Side-chain swaps in a minibinder for Hha

The starting design is an 85-residue minibinder that lays its third and fourth helices against a largely helical face of the hemolysin expression modulator Hha, from Enterobacterales. All structures and binding changes described here are computed, not measured in a laboratory.

Target sequence: MKTKTEWVLKLRRCSTTDTLQKVAERIKKRLSGKELGIFQLAADHRMAEITMQKLYDEVPFNVWKYIN

Starting design: QNVLDADELFSKVEGKSPKEIARITLRELDKQVPGLSENKKRRFARLVKDFIFVVAPGLTPEEKREDFEELAKDYGIKVKFKENN

Modelled complex:
């Protein structure tokens, strides 16, 4: 089972929010339970990074106000 | 006509860099799906590189084909496969 950090590093290959959303949709269809939850957290983290144009170790709480 | 040979594309992009994958994909779209808008061709070419590096690793050949076909469908692209045509 991949950790959130391992998923984030993998998703950093995606360069746009458009392709990230489509890639994440395909990956989620093959995940379930705990790993699906971990992946969703990683996908949200990477969405924040692309939107803010910055890499984070932990996405600051205030950043989530800009992610829609 | 206007159908992308997905197995041929996978073969051509094997071992290529992200930039090369996007360029090869765009070239194949120009050849095989000429009716697709330039905007959709560019968007799909960017998606293919992310698919190859993020989604395809660890999938069976059948799973890779299935997921690729669904992604292509979102862009109005019909695909074919050697064994499934």
């Amino acid at each position: 089972m991949k950790t959130k950090t391992e998923w984030v590093l993998k998703l950093r290959r995606c360069s746009t929010t458009d392709t990230l959303q489509k890639v994440a949709e395909r990956i989620k269809k093959r995940l379930s339970g705990k790993e699906l939850g971990i992946f969703q957290l990683a996908a949200d983290h990477r969405m924040a990074e692309i939107t803010m144009q910055k890499l984070y170790d932990e996405v600051p709480f205030n950043v989530w106000k800009y992610i829609n | 006509q206007n159908v992308l040979d997905a197995d041929e594309l996978f073969s051509k992009v094997e071992g290529k860099s992200p930039k090369e994958i996007a360029r090869i994909t765009l070239r194949e779209l120009d050849k095989q799906v000429p009716g697709l808008s330039e905007n959709k061709k560019r968007r799909f070419a960017r998606l293919v590189k992310d698919f190859i590096f993020v989604v395809a690793p660890g999938l069976t050949p059948e799973e890779k084909r299935e997921d690729f076909e669904e992604l292509a469908k979102d862009y109005g692209i019909k695909v074919k496969f050697k064994e499934n045509n």

On binder helix 3, Leu47, Phe53, Val54 and Val55 cover a strip running from target Arg13 to Ile27, while Asp50 hydrogen-bonds to target Thr19. Helix 4 sets the acidic Glu63, Glu66, Asp67 and Asp74 against target Lys22, Arg26 and Arg30. Each new design makes swaps in the current lead, the best binder so far.

The first design combines p.Phe51His and p.Glu70Lys, and the predicted effect is strongly negative. In the starting binder, Phe51 only grazes target Val23 and Glu70 lies against target Arg26; the variant cannot be placed reliably. A lysine beside that arginine may be repelled, or histidine may disturb the binder's own packing.

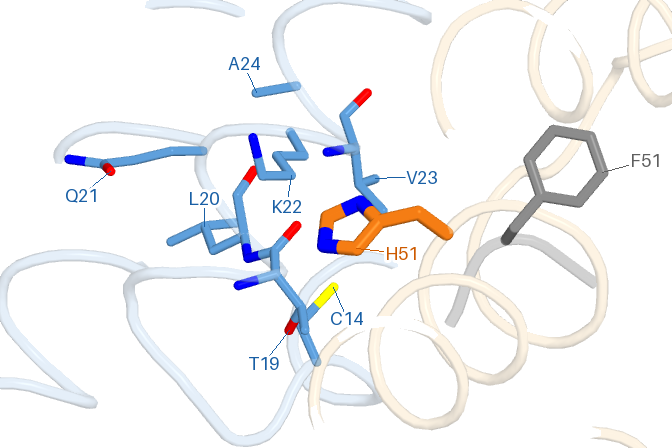
The p.Phe51His swap, overlaid on the earlier pose near target Thr19, Lys22 and Val23, with the old side chain gray, the new one orange and target residues blue. Here and below, any dashes link polar atoms that lie close in one sampled model; some don't hold up in repeat predictions, and the text doesn't count them.

With p.Val55Leu and p.Gly58Asp, both in helix 3, the predicted effect is positive. Leu55 keeps valine's contact with target Ile27 and trades target Val23 for Arg26. Where glycine has no steady partner, Asp58 forms salt bridges with target Lys2 and Lys10. Binder Asp50 also settles against target Thr19, and the Val54 backbone gains a hydrogen bond to target Lys10. Charge pairing and longer hydrophobic reach could both help, and this design becomes the current lead.

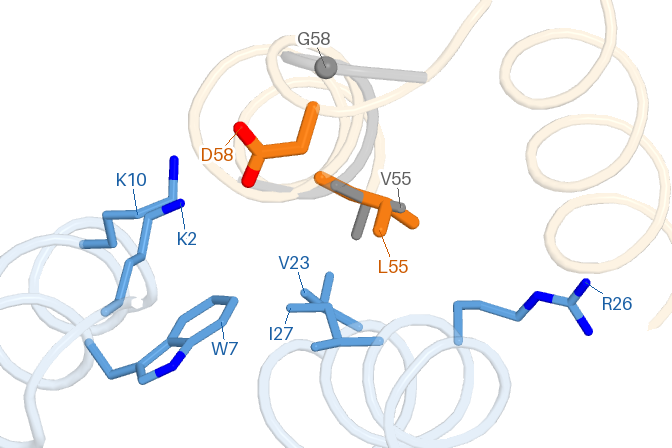
The p.Val55Leu and p.Gly58Asp swaps with target Lys2, Lys10, Val23, Arg26 and Ile27.

Pairing p.Arg46Met with p.Leu47Phe has a large negative predicted effect. Binder Arg46 rests on target Thr19, whereas methionine merely brushes it and Ser15. Phe47 keeps leucine's contact with target Thr19 but loses target Lys22. Although a few contacts form elsewhere, salt bridges to target Lys2 and Arg30 disappear and binder Arg43 approaches the like-charged target Lys22, suggesting a shift across the interface.

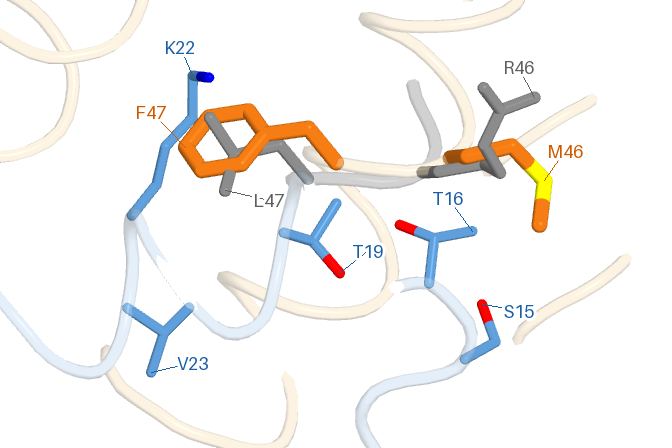
The p.Leu47Phe and p.Arg46Met swaps with target Ser15, Thr19 and Lys22.

In helix 4, p.Glu63Tyr and p.Tyr75Met give a strongly negative prediction. Tyr63 still touches target Arg30 but cannot make glutamate's salt bridge. Met75 stays against target Lys22 but lacks the hydroxyl that bonds to target Asp18. Each swap preserves packing while removing a polar interaction, a plausible source of the loss.

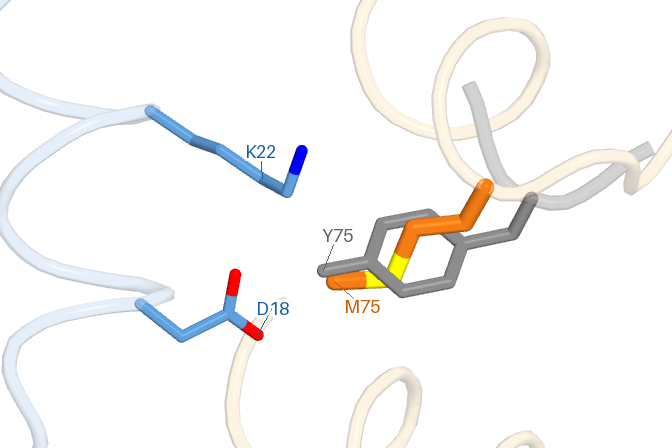
The p.Tyr75Met swap with target Asp18 and Lys22.

For p.Lys49Ala with p.Leu71Ile, the predicted effect is sharply negative, and no dependable complex emerges. In the current lead, Lys49 hydrogen-bonds to the backbone of target Arg13, and Leu71 lies against target Lys22 and Arg26. Alanine's side chain cannot make that bond, and isoleucine may fit less well along the two long target side chains.

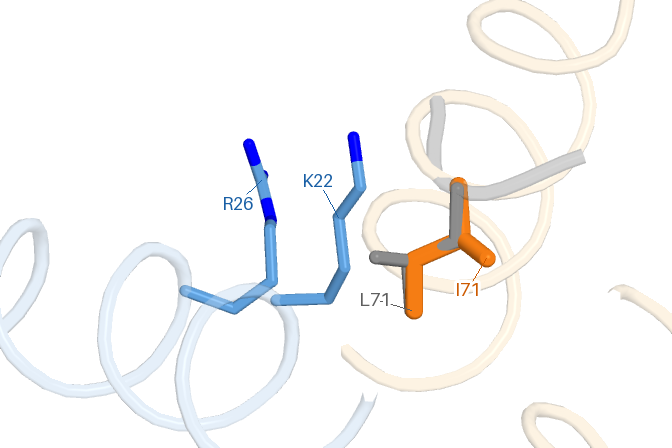
The p.Leu71Ile swap with target Lys22 and Arg26.

A design with p.Arg43Ser and p.Asp50Trp has a strongly negative predicted effect, and its position on Hha is uncertain. Serine cannot replace the salt bridge from binder Arg43 to target Asp18. Binder Asp50 fits against target Cys14 and Thr19 and hydrogen-bonds to the latter, a site that probably suits a small carboxylate better than a bulky indole.

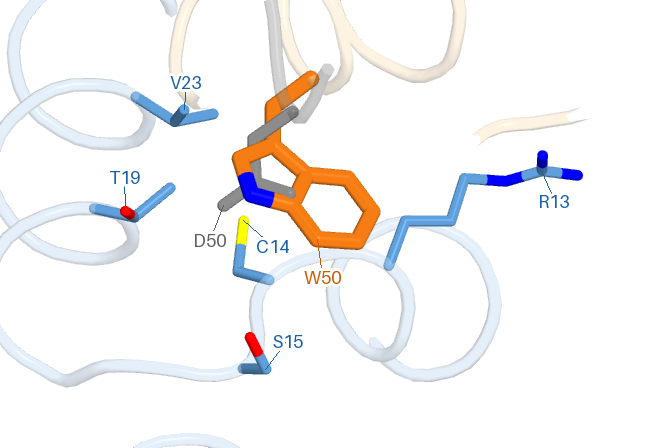
The p.Asp50Trp swap with target Cys14, Ser15 and Thr19.

The predicted effect of p.Phe51Met with p.Phe53Trp is negative. Binder position 51 remains in marginal contact with target Val23. Trp53 lies on target Arg13 as phenylalanine does and adds a backbone hydrogen bond to it, while binder Lys49 loses its bond to that residue and Val54 gains contact with target Lys10. These exchanges do not clearly explain the decline.

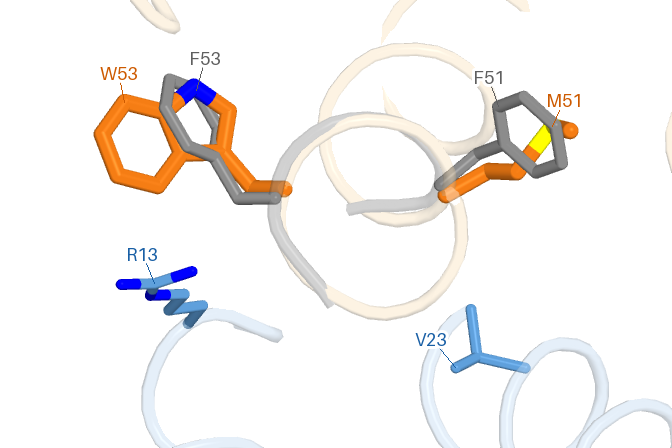
The p.Phe53Trp and p.Phe51Met swaps with target Arg13 and Val23.

Introducing p.Ala22Lys in binder helix 2 and p.Leu36Lys in a loop has a positive predicted effect. Neither position has a steady contact with Hha, before or after. At the interface, binder Leu55 picks up target Val23 and Leu47 lets go of target Lys22. The contacts offer no direct explanation, so the benefit may come through the binder's own fold. Both lysines pass into the current lead.

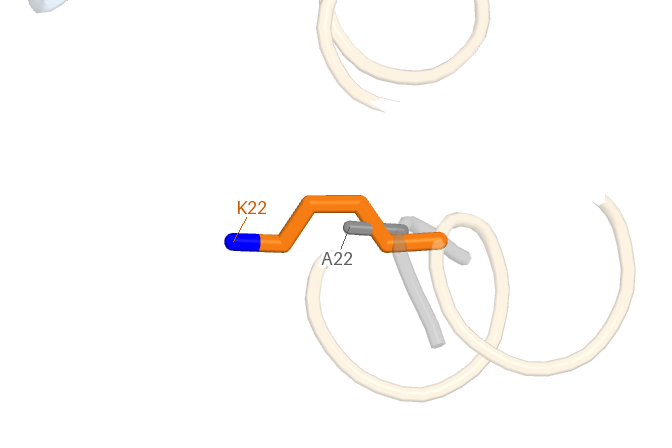
The binder's p.Ala22Lys swap, with no target residue near enough to draw.

When p.Leu47Gly accompanies p.Val54Thr, the predicted effect is strongly negative, with no trustworthy placement. Glycine removes the side chain that rests on target Thr19. Binder Val54 lies against target Arg13 and Val23, and threonine, though similar in shape, puts a hydroxyl where a methyl sits. Lost nonpolar packing and a more flexible helix are both plausible causes.

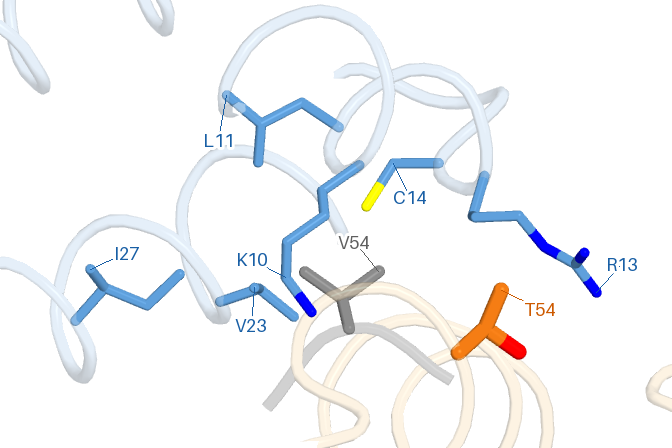
The p.Val54Thr swap, overlaid on the earlier pose near target Lys10, Arg13 and Val23.

Together, p.Asp50Leu and p.Glu63Asp have a large negative predicted effect and leave the binding arrangement unresolved. Leucine cannot reproduce the hydrogen bond from binder Asp50 to target Thr19. Aspartate at 63 keeps the charge that pairs with target Arg30 but, being one methylene shorter, may reach it poorly.

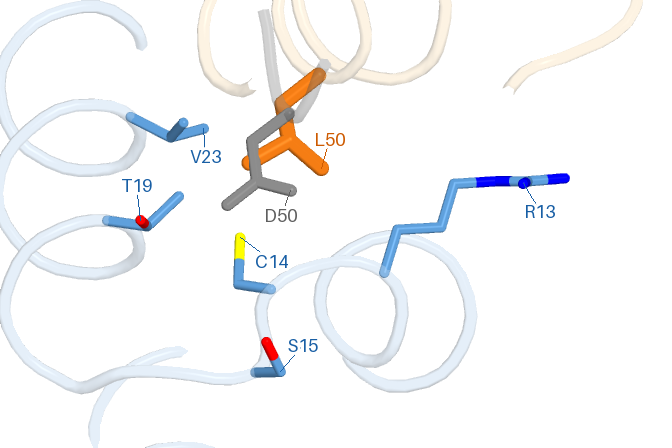
The p.Asp50Leu swap with target Cys14, Ser15 and Thr19.

The prediction for p.Leu47Ala with p.Leu59Thr is heavily negative. In the current lead, Leu47 covers target Thr19 and the loop residue Leu59 leans on target Arg30. The variant has no reliable pose to inspect, but both replacements offer less hydrocarbon surface, which may loosen the two sites.

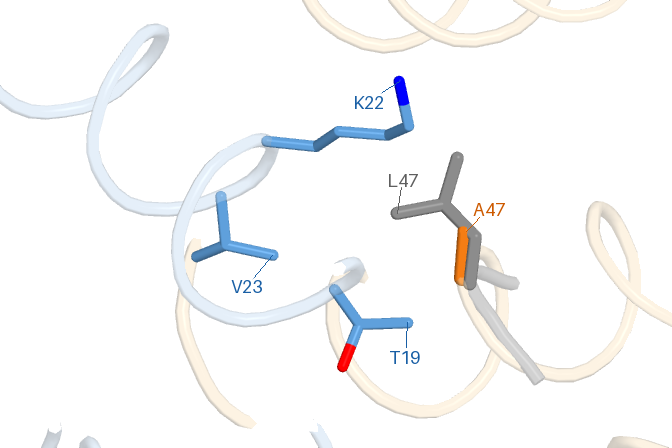
The p.Leu47Ala swap with target Thr19, Lys22 and Val23.

Combining p.Phe53Met with the reversion p.Leu55Val has an essentially neutral predicted effect. Methionine takes over the contact with target Arg13, and valine holds target Val23 and Ile27 while giving up Arg26. Binder Leu47 regains target Lys22 as Leu71 loses it, and Glu70 leaves target Arg26. Positions 53 and 55 seem to allow some nonpolar variation, unless the swaps offset each other. The current lead is retained.

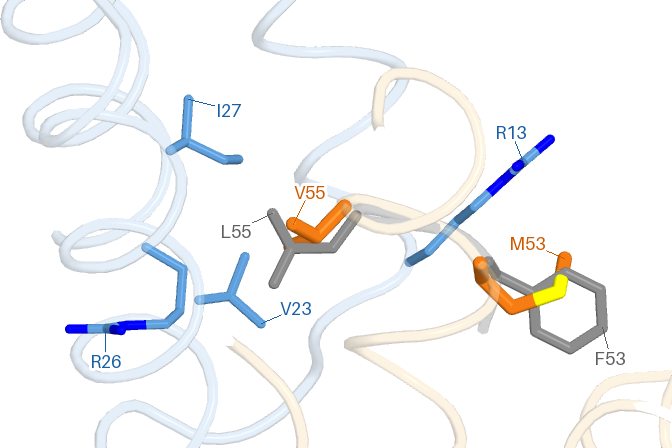
The p.Leu55Val and p.Phe53Met swaps with target Arg13, Val23, Arg26 and Ile27.

With p.Leu59Tyr and p.Leu71Thr, the predicted effect is strongly negative and the binder finds no well-defined position. The original leucines meet target Arg30 and target Lys22 and Arg26, respectively. Such charged residues have hydrocarbon stems, which may suit leucine better than a large phenol or a short polar side chain.

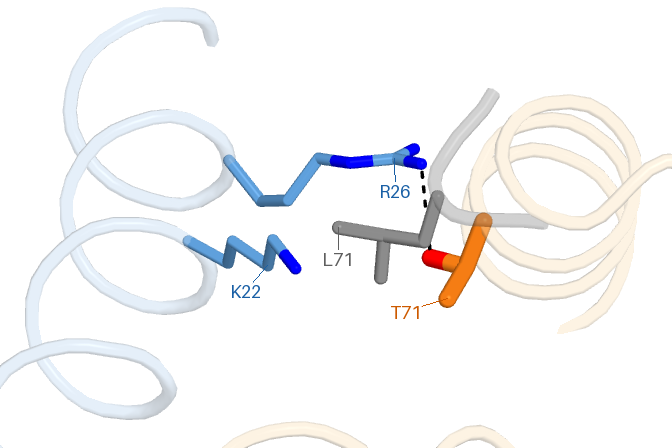
The p.Leu71Thr swap with target Lys22 and Arg26.

The swaps p.Val54Gly and p.Lys64Ile produce a large negative predicted effect, with no credible model of the complex. Binder Lys64 has no steady target partner, whereas glycine at 54 strips away the side chain touching target Arg13 and Val23. That loss is the more obvious suspect, although isoleucine could also disturb helix 4.

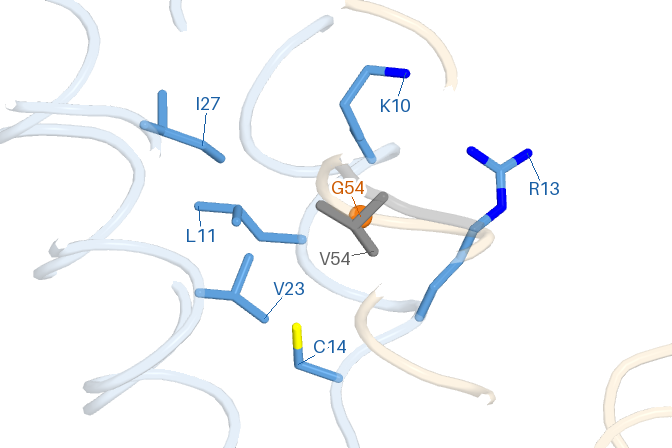
The p.Val54Gly swap with target Lys10, Arg13 and Val23.

For p.Arg46Phe with p.Asp50Asn, the predicted effect is sharply negative, and the new contacts cannot be assigned. Phenylalanine puts a rigid ring where flexible Arg46 lies over target Thr16 and Thr19. Asparagine preserves the size of binder Asp50 but not its charge, perhaps making it a poorer partner for the target's Thr19 hydroxyl.

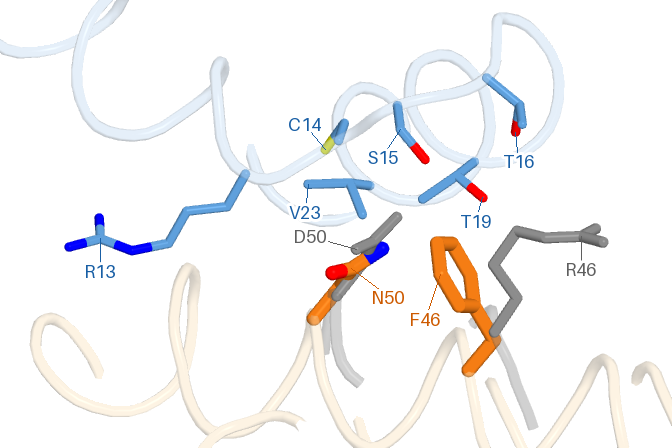
The p.Asp50Asn and p.Arg46Phe swaps with target Cys14, Thr16 and Thr19.

A design carrying p.Leu47Trp and p.Asp58Pro gives a strongly negative prediction and no settled pose. Tryptophan may be too large for leucine's place on target Thr19. Proline removes the carboxylate that bridges target Lys2 and Lys10, and may also distort the end of helix 3.

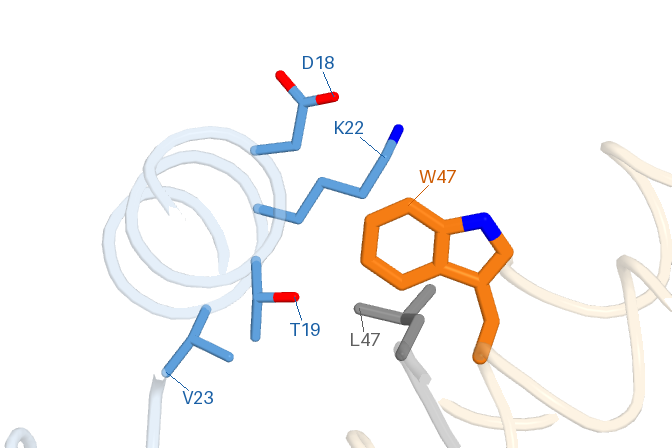
The p.Leu47Trp swap with target Asp18, Thr19 and Lys22.

The predicted effect of p.Phe53Trp with p.Leu55Ile is large and negative. Yet Ile55 touches target Val23, Arg26 and Ile27 just as leucine does, Trp53 keeps target Arg13 and adds a backbone hydrogen bond, and binder Leu47 regains target Lys22. The contacts do not account for the result. Both designs containing Trp53 fare worse, though neither tests it alone.

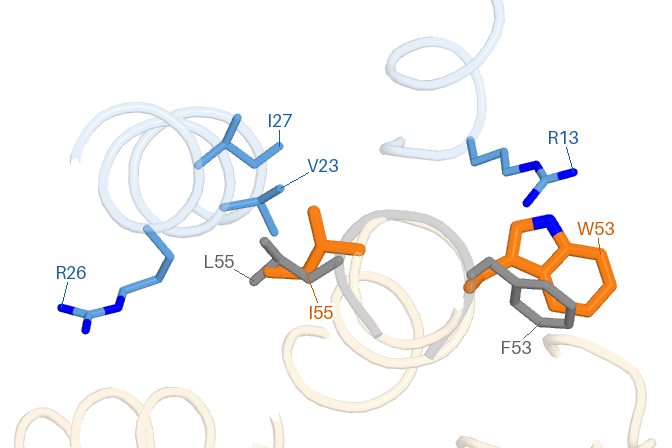
The p.Leu55Ile and p.Phe53Trp swaps with target Arg13, Val23, Arg26 and Ile27.

At adjacent positions, p.Val54Ala and p.Leu55Asp have a strongly negative predicted effect, leaving the binder's placement in doubt. The original pair covers target Val23 and Ile27, along with Arg13 and Arg26. Alanine shrinks that cover and aspartate brings a charge to a hydrophobic patch, where shedding its water would probably be costly.

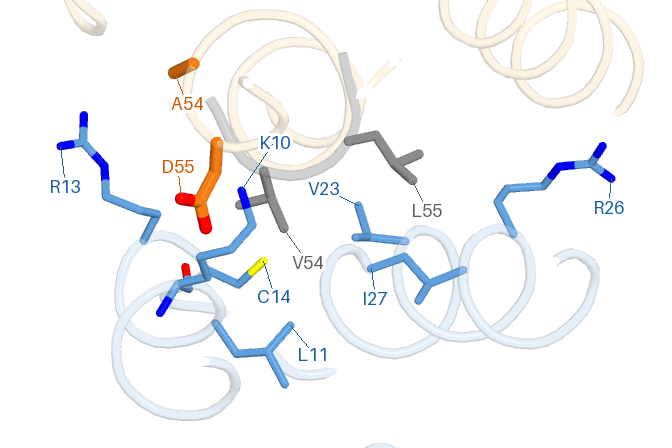
The p.Leu55Asp and p.Val54Ala swaps, overlaid on the earlier pose near target Arg13, Val23, Arg26 and Ile27.

With p.Arg46Glu and p.Asp74Tyr, the predicted effect is positive. Glu46 lies on target Thr16 and Thr19 as arginine does, so that contact needs no positive charge. Binder Asp74 forms a salt bridge with target Lys22 but sits near the like-charged target Glu25; Tyr74 instead rests on the lysine and hydrogen-bonds to the glutamate. Relief of that repulsion may contribute, even though binder Arg43 now approaches target Lys22. Both swaps are kept.

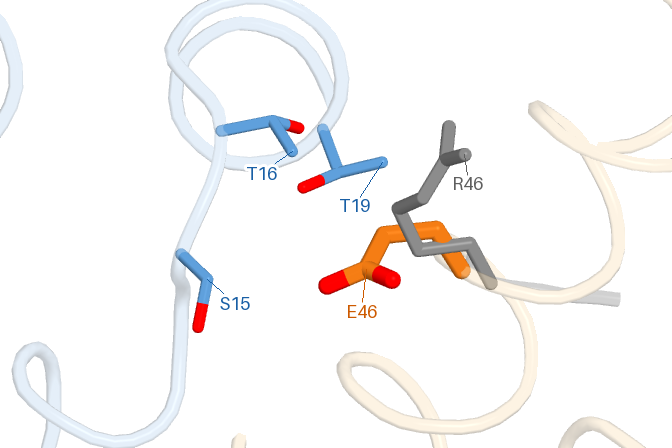
The p.Arg46Glu swap with target Ser15, Thr16 and Thr19.

This design is the best overall, with a confidently modelled interface and a large predicted improvement over the start. It carries p.Ala22Lys, p.Leu36Lys, p.Arg46Glu, p.Val55Leu, p.Gly58Asp and p.Asp74Tyr.

Final design: QNVLDADELFSKVEGKSPKEIKRITLRELDKQVPGKSENKKRRFAELVKDFIFVLAPDLTPEEKREDFEELAKYYGIKVKFKENN

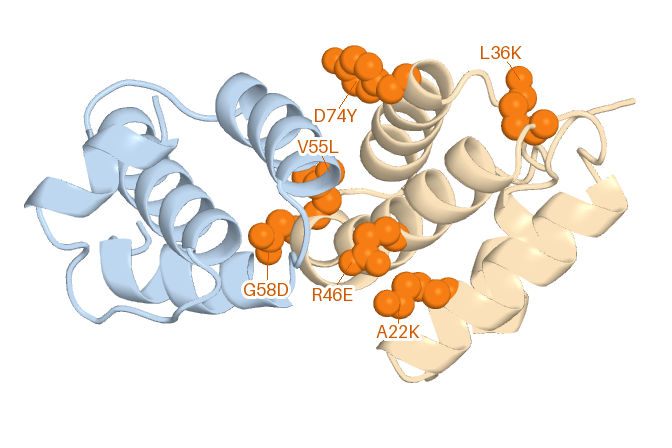
The whole final complex, with the target pale blue, the binder pale orange and side chains that differ from the start as orange spheres.

Because every design changes a pair of residues, preferences at single positions remain inferences. The predictions favor a nonpolar center of moderately sized side chains: binder Val54 and Leu55 over target Val23 and Ile27, Leu47 on target Thr19, and Phe53 on target Arg13, with Met53 and Val55 tolerated together. Binder Leu59 and Leu71 extend this packing to target Arg30, Lys22 and Arg26.

Around that center, the predictions favor acids facing Hha's basic residues, with binder Asp58 at target Lys2 and Lys10, Glu63 at target Arg30, and Asp67 at target Arg26 and Arg30. Binder Asp50 and Lys49 supply hydrogen bonds to target Thr19 and the Arg13 backbone, and Glu46 covers target Thr16 and Thr19. The target's acidic Asp18 and Glu25 are met by donors, namely binder Arg43, Tyr75 and Tyr74. The predictions argue against shrinking or enlarging Leu47, replacing Asp50, putting tryptophan at 53, making 54 or 55 tiny or polar, and trading away the leucines at 59 and 71 or the polar partners at 58, 63 and 75.